# Minibinder variants against a bacterial thymidylate kinase-like domain-containing protein

Target sequence: MRGKFIVIYGINNIGKSTQVRMLVEALRQRGTETESMKFPIYDLEPTGPRLDHILREDIEKGISEIELQKIYAQNRRDFEPKLRSILERGTWMVAEDYTGTGIAWGWTKGAHLETLEKMNGGLLKEDAAILLDGERFLHAKERNHIHERQDALTALCREKHQALANRYGWQVVNANQTQEKIHQEIFRLIK

Starting binder: MPRFDYDSEEREQRVRDFLEDLWQEVQERAASMSPEDADDLVLRFYEIMEQMADDDIYEEFLERR

Computed backbone of the complex, before any changes:
């Protein structure tokens, strides 16, 4: 029986990594062969090392968002043969982030939605997609104008994730609950 | 039978190493910039971090300010 490809989406520091770990543990305890991962895959040739280089160039002189998102999309495409092989063996994959992440961020940063969708065209679709949605709790003791600008960008990205959840039919789970309650909702949705 | 997570401590360490190195470069460049340009460069670093970092790494870098 083919394994399932499950993706957990959400802005950073919303609890994605914790929920991936908890879901993997629960699936394994049920007797399901399960692996986990996070996109992008920084050691995957050829785009992993290119991401490091491009991000350094972005710091130096700025790189168009479209150019950057194309590299992220190709990284996903380069991994797809391995992903299909894992699923064909009956192993489930629980991923943190995927195509929706790149689309949400590219859209947030001003790229056109249709262009972002096209560059990710033909990639394997997740069998289930969950969006962890809620307000982040950050522990920074002092806030400055840079943090405020970053908060505004993150809030916009959250809105784009919500819009994509509606557009693509992702299951939305309230992130402002206990870790165990969030996990139980996700596990129920995965079946 | 336990399985090794594909994207485990090795990935986390690689991302941390990259972000540490990039942050050092940002600070070096920002030291010779106008305050406004330095702020824009730091914000760009935070944008990169937002796309790359796990929750633990992200929170750690935010506390450095």
């Amino acid at each position: 029986m083919r394994g399932k490809f499950i993706v957990i989406y959400g802005i950073n520091n919303i609890g994605k990594s914790t929920q991936v770990r908890m879901l993997v543990e629960a699936l394994r305890q049920r007797g399901t062969e399960t692996e986990s991962m996070k996109f992008p895959i920084y050691d995957l040739e050829p785009t992993g090392p290119r991401l490091d280089h491009i991000l350094r160039e972005d710091i130096e002189k700025g790189i168009s968002e479209i150019e950057l998102q194309k590299i992220y999309a190709q990284n996903r495409r380069d991994f797809e043969p391995k992903l299909r092989s894992i699923l064909e063996r009956g192993t489930w994959m629980v991923a943190e982030d995927y195509t929706g992440t790149g689309i949400a961020w590219g859209w947030t940063k001003g790229a056109h939605l249709e262009t972002l969708e096209k560059m990710n065209g033909g990639l394997l679709k997740e069998d289930a997609a969950i969006l962890l949605d809620g307000e982040r709790f950050l522990h920074a003791k002092e806030r400055n104008h840079i943090h405020e600008r970053q908060d505004a960008l993150t809030a916009l990205c959250r809105e784009k994730h919500q819009a994509l959840a509606n557009r693509y039919g992702w299951q939305v789970v309230n992130a402002n609950q206990t870790q165990e309650k969030i996990h139980q909702e996700i596990f129920r949705l995965i079946k | 039978m336990p399985r090794f997570d594909y994207d485990s401590e090795e990935r986390e360490q690689r991302v941390r190493d990259f972000l540490e190195d990039l942050w050092q470069e940002v600070q070096e460049r920002a030291a010779s910039m106008s305050p406004e340009d330095a702020d824009d460069l730091v914000l760009r670093f935070y944008e990169i971090m937002e796309q790359m970092a796990d929750d633990d790494i992200y929170e750690e870098f935010l506390e450095r300010r």

All structures and effects on binding here are estimates from structure prediction, and none has been measured.

## The second helix

The first variant is L43Y, in the binder's second helix, where Leu43 rests against target Arg149 and Gln150. Predicted affinity is far lower, so the starting design remains the reference. The variant cannot be placed reliably on the target, leaving no contacts to inspect. One guess is that tyrosine's polar hydroxyl is poorly accommodated here.

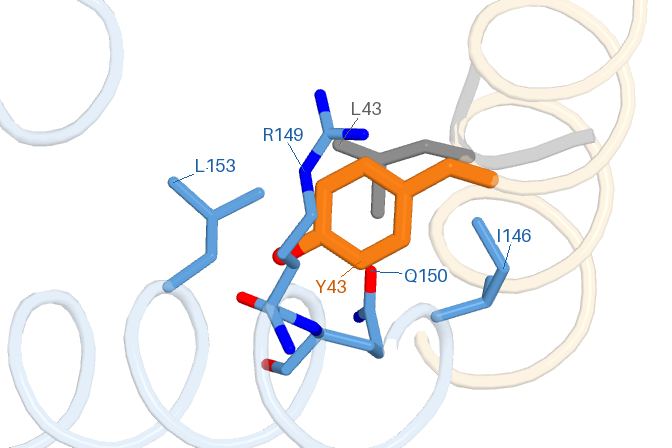
L43Y laid onto the reference pose, with the old side chain gray, the new one orange, and target Ile146, Arg149, Gln150 and Leu153 blue. Here and below, any dashes link polar atoms that lie close in one sampled model; the discussion ignores those that don't recur across predictions.

One turn along, Y46F alters a tyrosine that lies against target Ile146 and Gln150. The variant outperforms the reference in silico and takes its place. Phe46 keeps both partners, while binder Gln51 gains a hydrogen bond to target Gln69. The ring probably does the useful packing, and dropping the hydroxyl may spare the cost of burying an unpaired polar group.

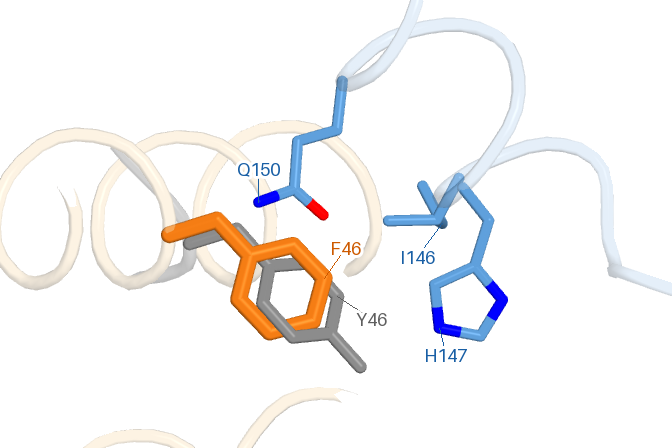
Y46F beside target Ile146, His147 and Gln150.

## The N-terminal loop and second helix

The next variant combines D7Y and E50R. Binder Asp7, in the N-terminal loop, has no stable partner. Glu50, in the second helix, forms a salt bridge with target Arg136, lies against Trp105, and hydrogen-bonds to Gln150 and, through its backbone, Asn12. The pair is inferior by the score and is set aside. Tyr7 reaches target Val20, Ser36, Met37 and Lys38 and hydrogen-bonds to Glu96, while Arg50 brings a positive charge close to Arg136. That repulsion is a plausible cost, but this variant cannot separate the substitutions.

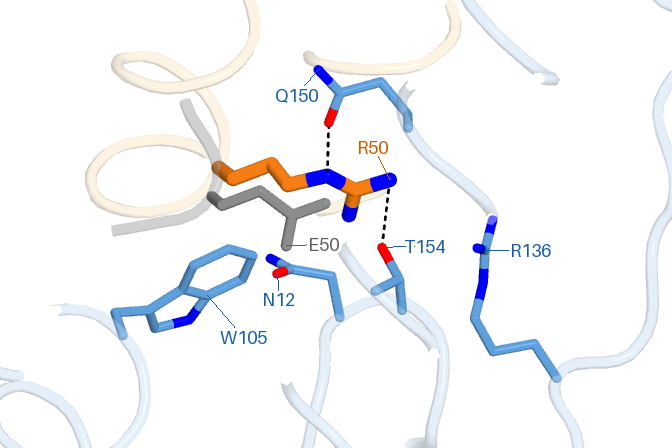
E50R among target Asn12, Trp105, Arg136, Gln150 and Thr154.

## The first helix

R14T and F18A come together in the binder's first helix. Arg14 touches target Tyr42 and forms a salt bridge with Asp43, while Phe18 spans target Tyr42, Asp52, Leu55 and Arg56. The combination is predicted to impair binding severely and is dropped. No dependable pose emerges. Shortening both side chains presumably removes much of this helix's contact surface, though their shares are unknown.

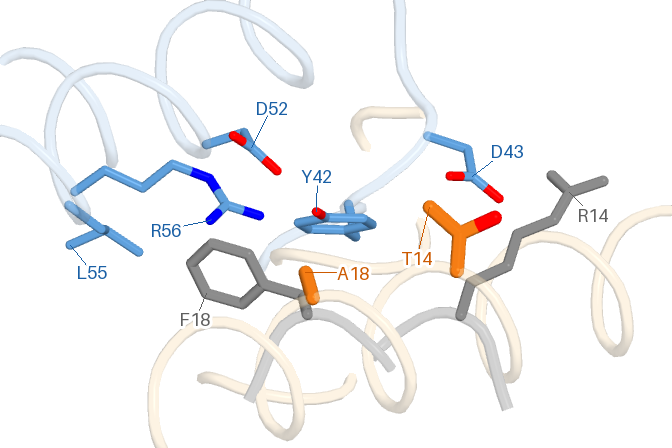
R14T and F18A laid onto the reference pose near target Tyr42, Asp43, Asp52, Leu55 and Arg56.

F18V changes only that phenylalanine, with its broad footprint from target Tyr42 to Arg56. Predicted affinity is lower, and Phe18 stays. Val18 merely grazes target Asp52, suggesting that a small hydrophobic side chain lacks the reach needed here.

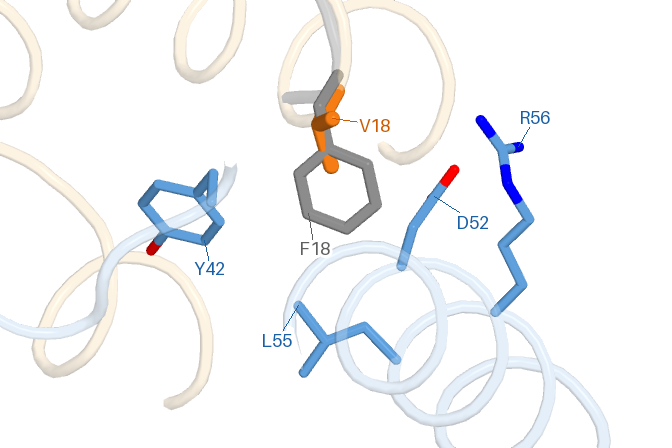
F18V with target Tyr42, Asp52, Leu55 and Arg56.

R14W replaces the binder arginine that meets target Tyr42 and Asp43. It underperforms in silico and is not kept. Trp14 settles against target Tyr42 and Asp52, the salt bridge disappears, and binder Phe18 loses touch with Tyr42. A rigid indole may suit this acidic surface less well than a flexible cation, although the contacts do not establish the cause.

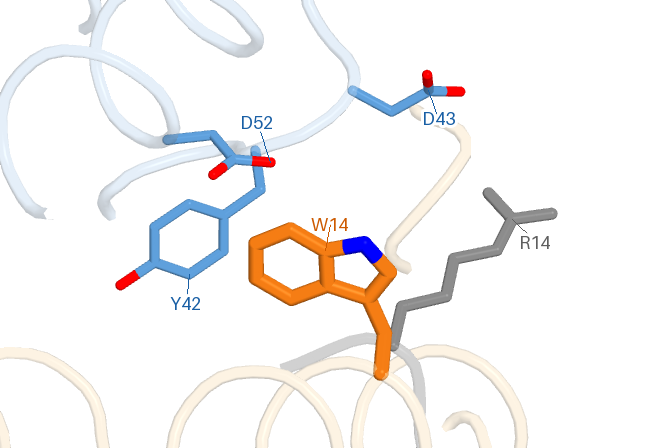
R14W near target Tyr42, Asp43 and Asp52.

## Side chains along both helices

D40L and E47Y replace acidic residues of the binder's second helix. Asp40 pairs with target Arg149, and Glu47 pairs with Lys109 while touching Leu153. The variant is far inferior by the score and is discarded. Its position on the target is too uncertain to interpret. Neither new side chain can form a salt bridge, so lost charge complementarity is a likely explanation, but either substitution could dominate.

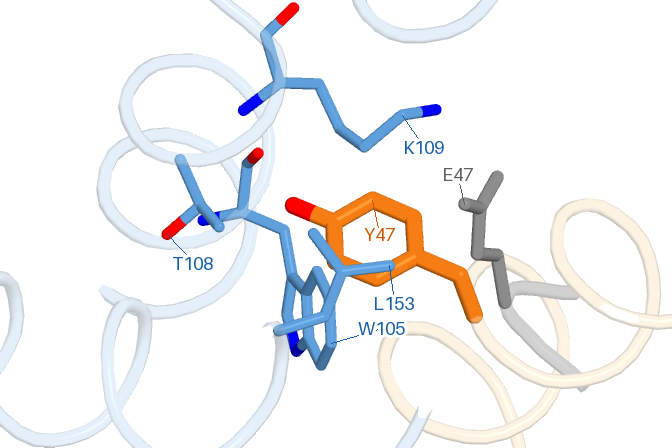
E47Y laid onto the reference pose beside target Trp105, Thr108, Lys109 and Leu153.

R29N, in the first helix, accompanies F46L. Binder Arg29 leans on target Glu60, and Phe46 on Ile146 and Gln150. Together the substitutions are predicted to be harmful, leaving the reference unchanged. Asn29 only brushes target Ile59, and Leu46 retains Gln150 but loses Ile146. Both smaller side chains give up packing, and either loss may matter.

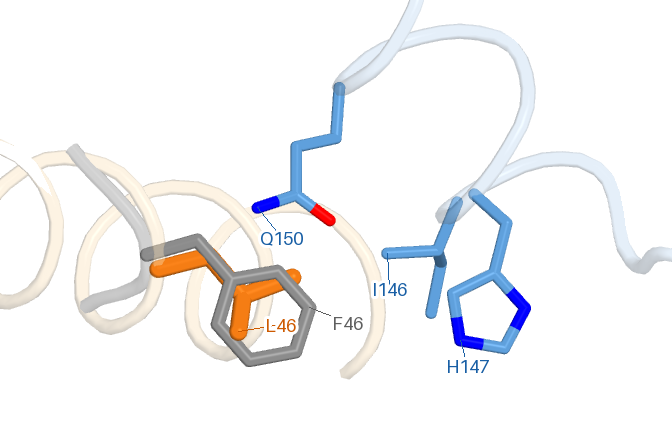
F46L with target Ile146, His147 and Gln150.

V42E changes a second-helix valine that makes only glancing contact with target Ile146. Predicted affinity falls, so Val42 is retained. Glu42 is just as marginally engaged, and the contacts explain little. An unpaired charge beside a hydrophobic residue may be unfavorable.

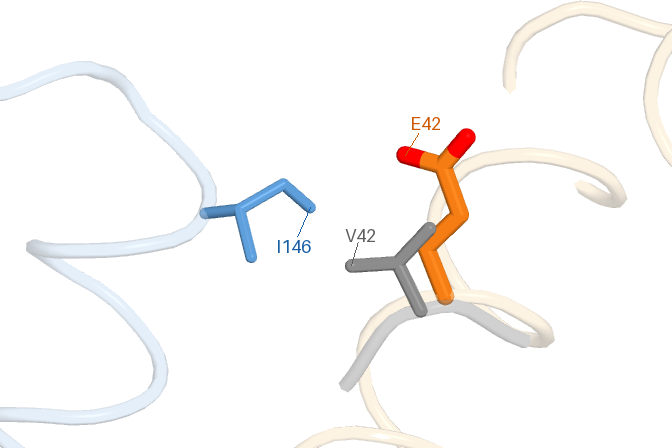
V42E next to target Ile146.

## The third helix and N-terminal loop

D55S shortens an aspartate in the binder's third helix that hydrogen-bonds to the backbone of target Asn13, Gly15 and Lys16, close to the like-charged Glu96. The substitution is predicted to be very harmful and is rejected. Ser55 bonds to target Asn12 and the Asn13 backbone but loses Gly15 and Lys16. A carboxylate can accept hydrogen bonds from several backbone NH groups at once, a role that a neutral hydroxyl probably cannot fill.

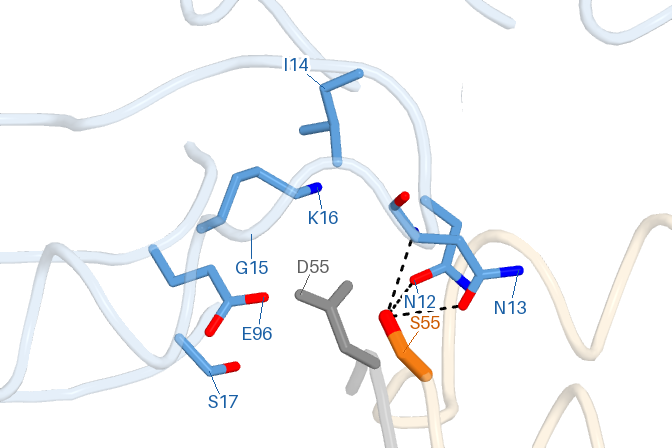
D55S with target Asn12, Asn13, Ile14, Gly15, Lys16, Ser17 and Glu96.

R3E reverses a charge in the binder's N-terminal loop, where Arg3 touches target Glu35 and sits near the like-charged Arg28. It is predicted to be harmless but offers no clear gain, so the reference stands. Glu3 forms a salt bridge with target Lys82, which may be worth little on a flexible, probably exposed terminus. Binder Arg14 also loses its salt bridge to target Asp43, suggesting that this pairing is not essential.

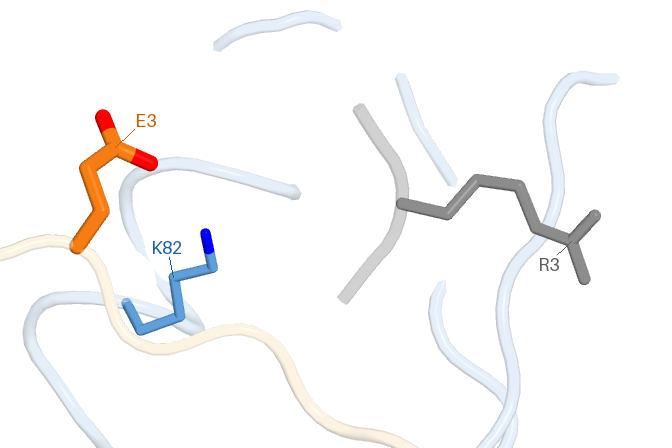
R3E near target Lys82, with the old binder laid onto the new pose.

D7Y now appears alone, again replacing the binder aspartate that lacks a lasting contact. It is predicted to improve binding and becomes the reference. Tyr7 covers the target strand at Ser36, Met37 and Lys38 and hydrogen-bonds to Ser17 and Glu96. Binder Asp55 also gains packing against target Asn12 and Lys16. Tyrosine seems to suit this site by supplying both a broad ring and a hydroxyl that finds partners. This points to E50R as the liability in the earlier pair.

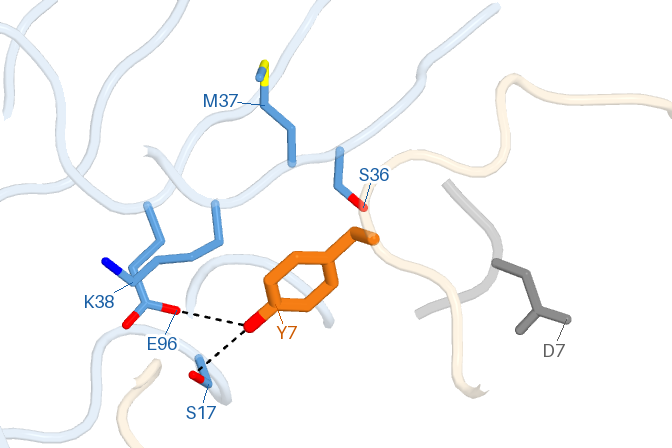
D7Y with target Ser17, Ser36, Met37, Lys38 and Glu96, the old binder laid onto the new pose.

## The target-facing sides of the first and second helices

L22R and L43F change a leucine in each helix. Binder Leu22 rests on target Arg56 and Ile59, and Leu43 on Arg149 and Gln150. The variant is superior by the score, and both substitutions enter the reference. Arg22 forms a salt bridge with target Asp52, despite approaching Arg56, and Phe43 lies against Arg149 and Leu153. Either could supply the gain. A ring evidently fits at binder position 43, consistent with the hydroxyl being the trouble in L43Y, although the surrounding sequence has since changed.

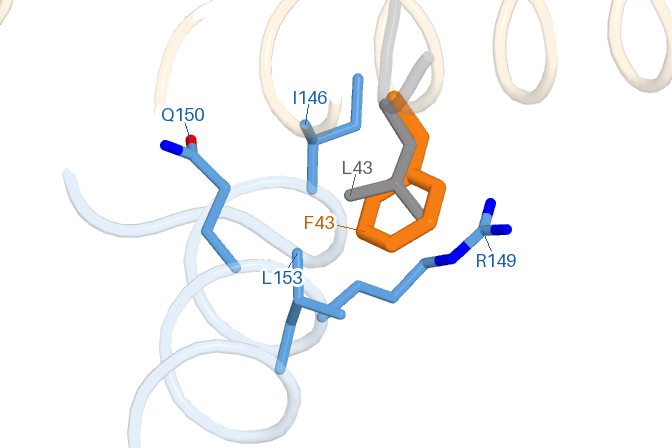
L43F among target Ile146, Arg149, Gln150 and Leu153.

D39E and Q51M both fall in the second helix. Binder Asp39 hydrogen-bonds to target His145, while Gln51 hydrogen-bonds to Gln69 and sits against Tyr72 and Trp105. Predicted affinity is much lower, and neither is adopted. Glu39 shifts to target Ile146 and a salt bridge with Arg149. Met51 keeps the aromatic neighbors, adds target Thr101 and bonds to Lys38 through its backbone. The new contacts apparently fail to compensate for the lost bonds to His145 and Gln69, though the cost cannot be assigned to one substitution.

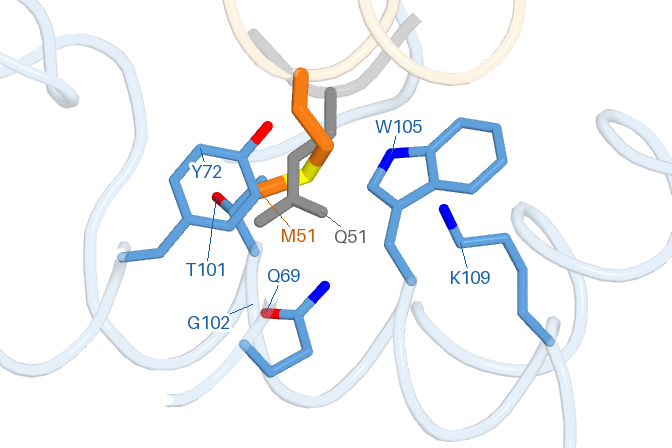
Q51M with target Gln69, Tyr72, Thr101, Gly102, Trp105 and Lys109.

E50R is tested alone, replacing the binder glutamate that pairs with target Arg136, touches Trp105 and Thr154, and bonds to Asn12 through its backbone. It underperforms by a wide margin in silico, so Glu50 stays. Arg50 gains side-chain hydrogen bonds to target Asn12, Gln150 and Thr154, but turns attraction to Arg136 into repulsion. Charge appears to matter more here than extra hydrogen bonds.

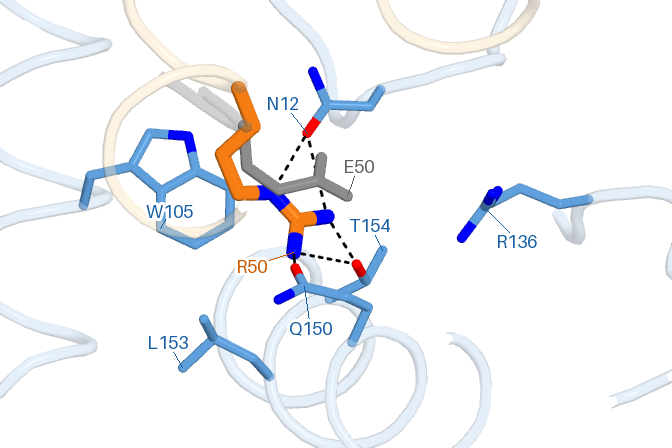
E50R beside target Asn12, Trp105, Arg136, Gln150, Leu153 and Thr154.

## What the predictions favor

The best design carries D7Y, L22R, L43F and Y46F. It is far superior to the start by the score, and its interface is modelled with confidence.

Final binder: MPRFDYYSEEREQRVRDFLEDRWQEVQERAASMSPEDADDLVFRFFEIMEQMADDDIYEEFLERR

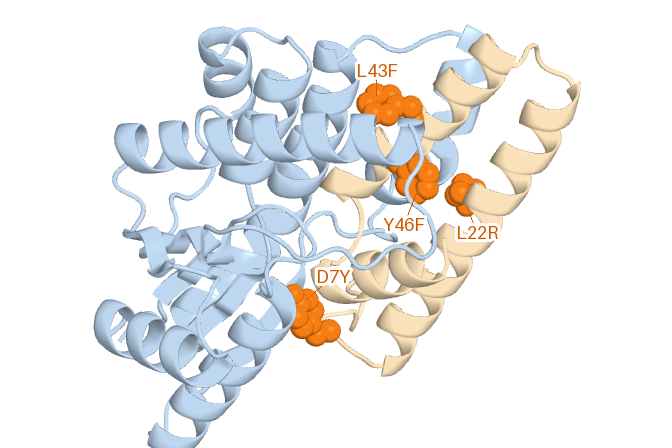
The final complex, with the target pale blue, the binder pale orange and the side chains that differ from the start as orange spheres.

The predictions most clearly favor acidic side chains at two binder positions: Asp55 against the target backbone from Asn13 to Lys16, and Glu50 opposite target Arg136. They also favor aromatic packing, with binder Tyr7 on target Met37 and Lys38 and bonded to Glu96, Phe46 on Ile146 and Gln150, and Phe18 reaching Asp52.

Other preferences rest on paired substitutions and are less certain. These include binder Arg22 facing target Asp52, Phe43 on Arg149 and Leu153, Asp40 and Glu47 near Arg149 and Lys109, and Asp39 and Gln51 bonded to His145 and Gln69.

Binder position 3 appears to tolerate either charge. The predictions argue against serine at binder position 55, a positive charge at 50, tyrosine at 43 or 46, glutamate at 42, a small side chain at 18 and tryptophan at 14.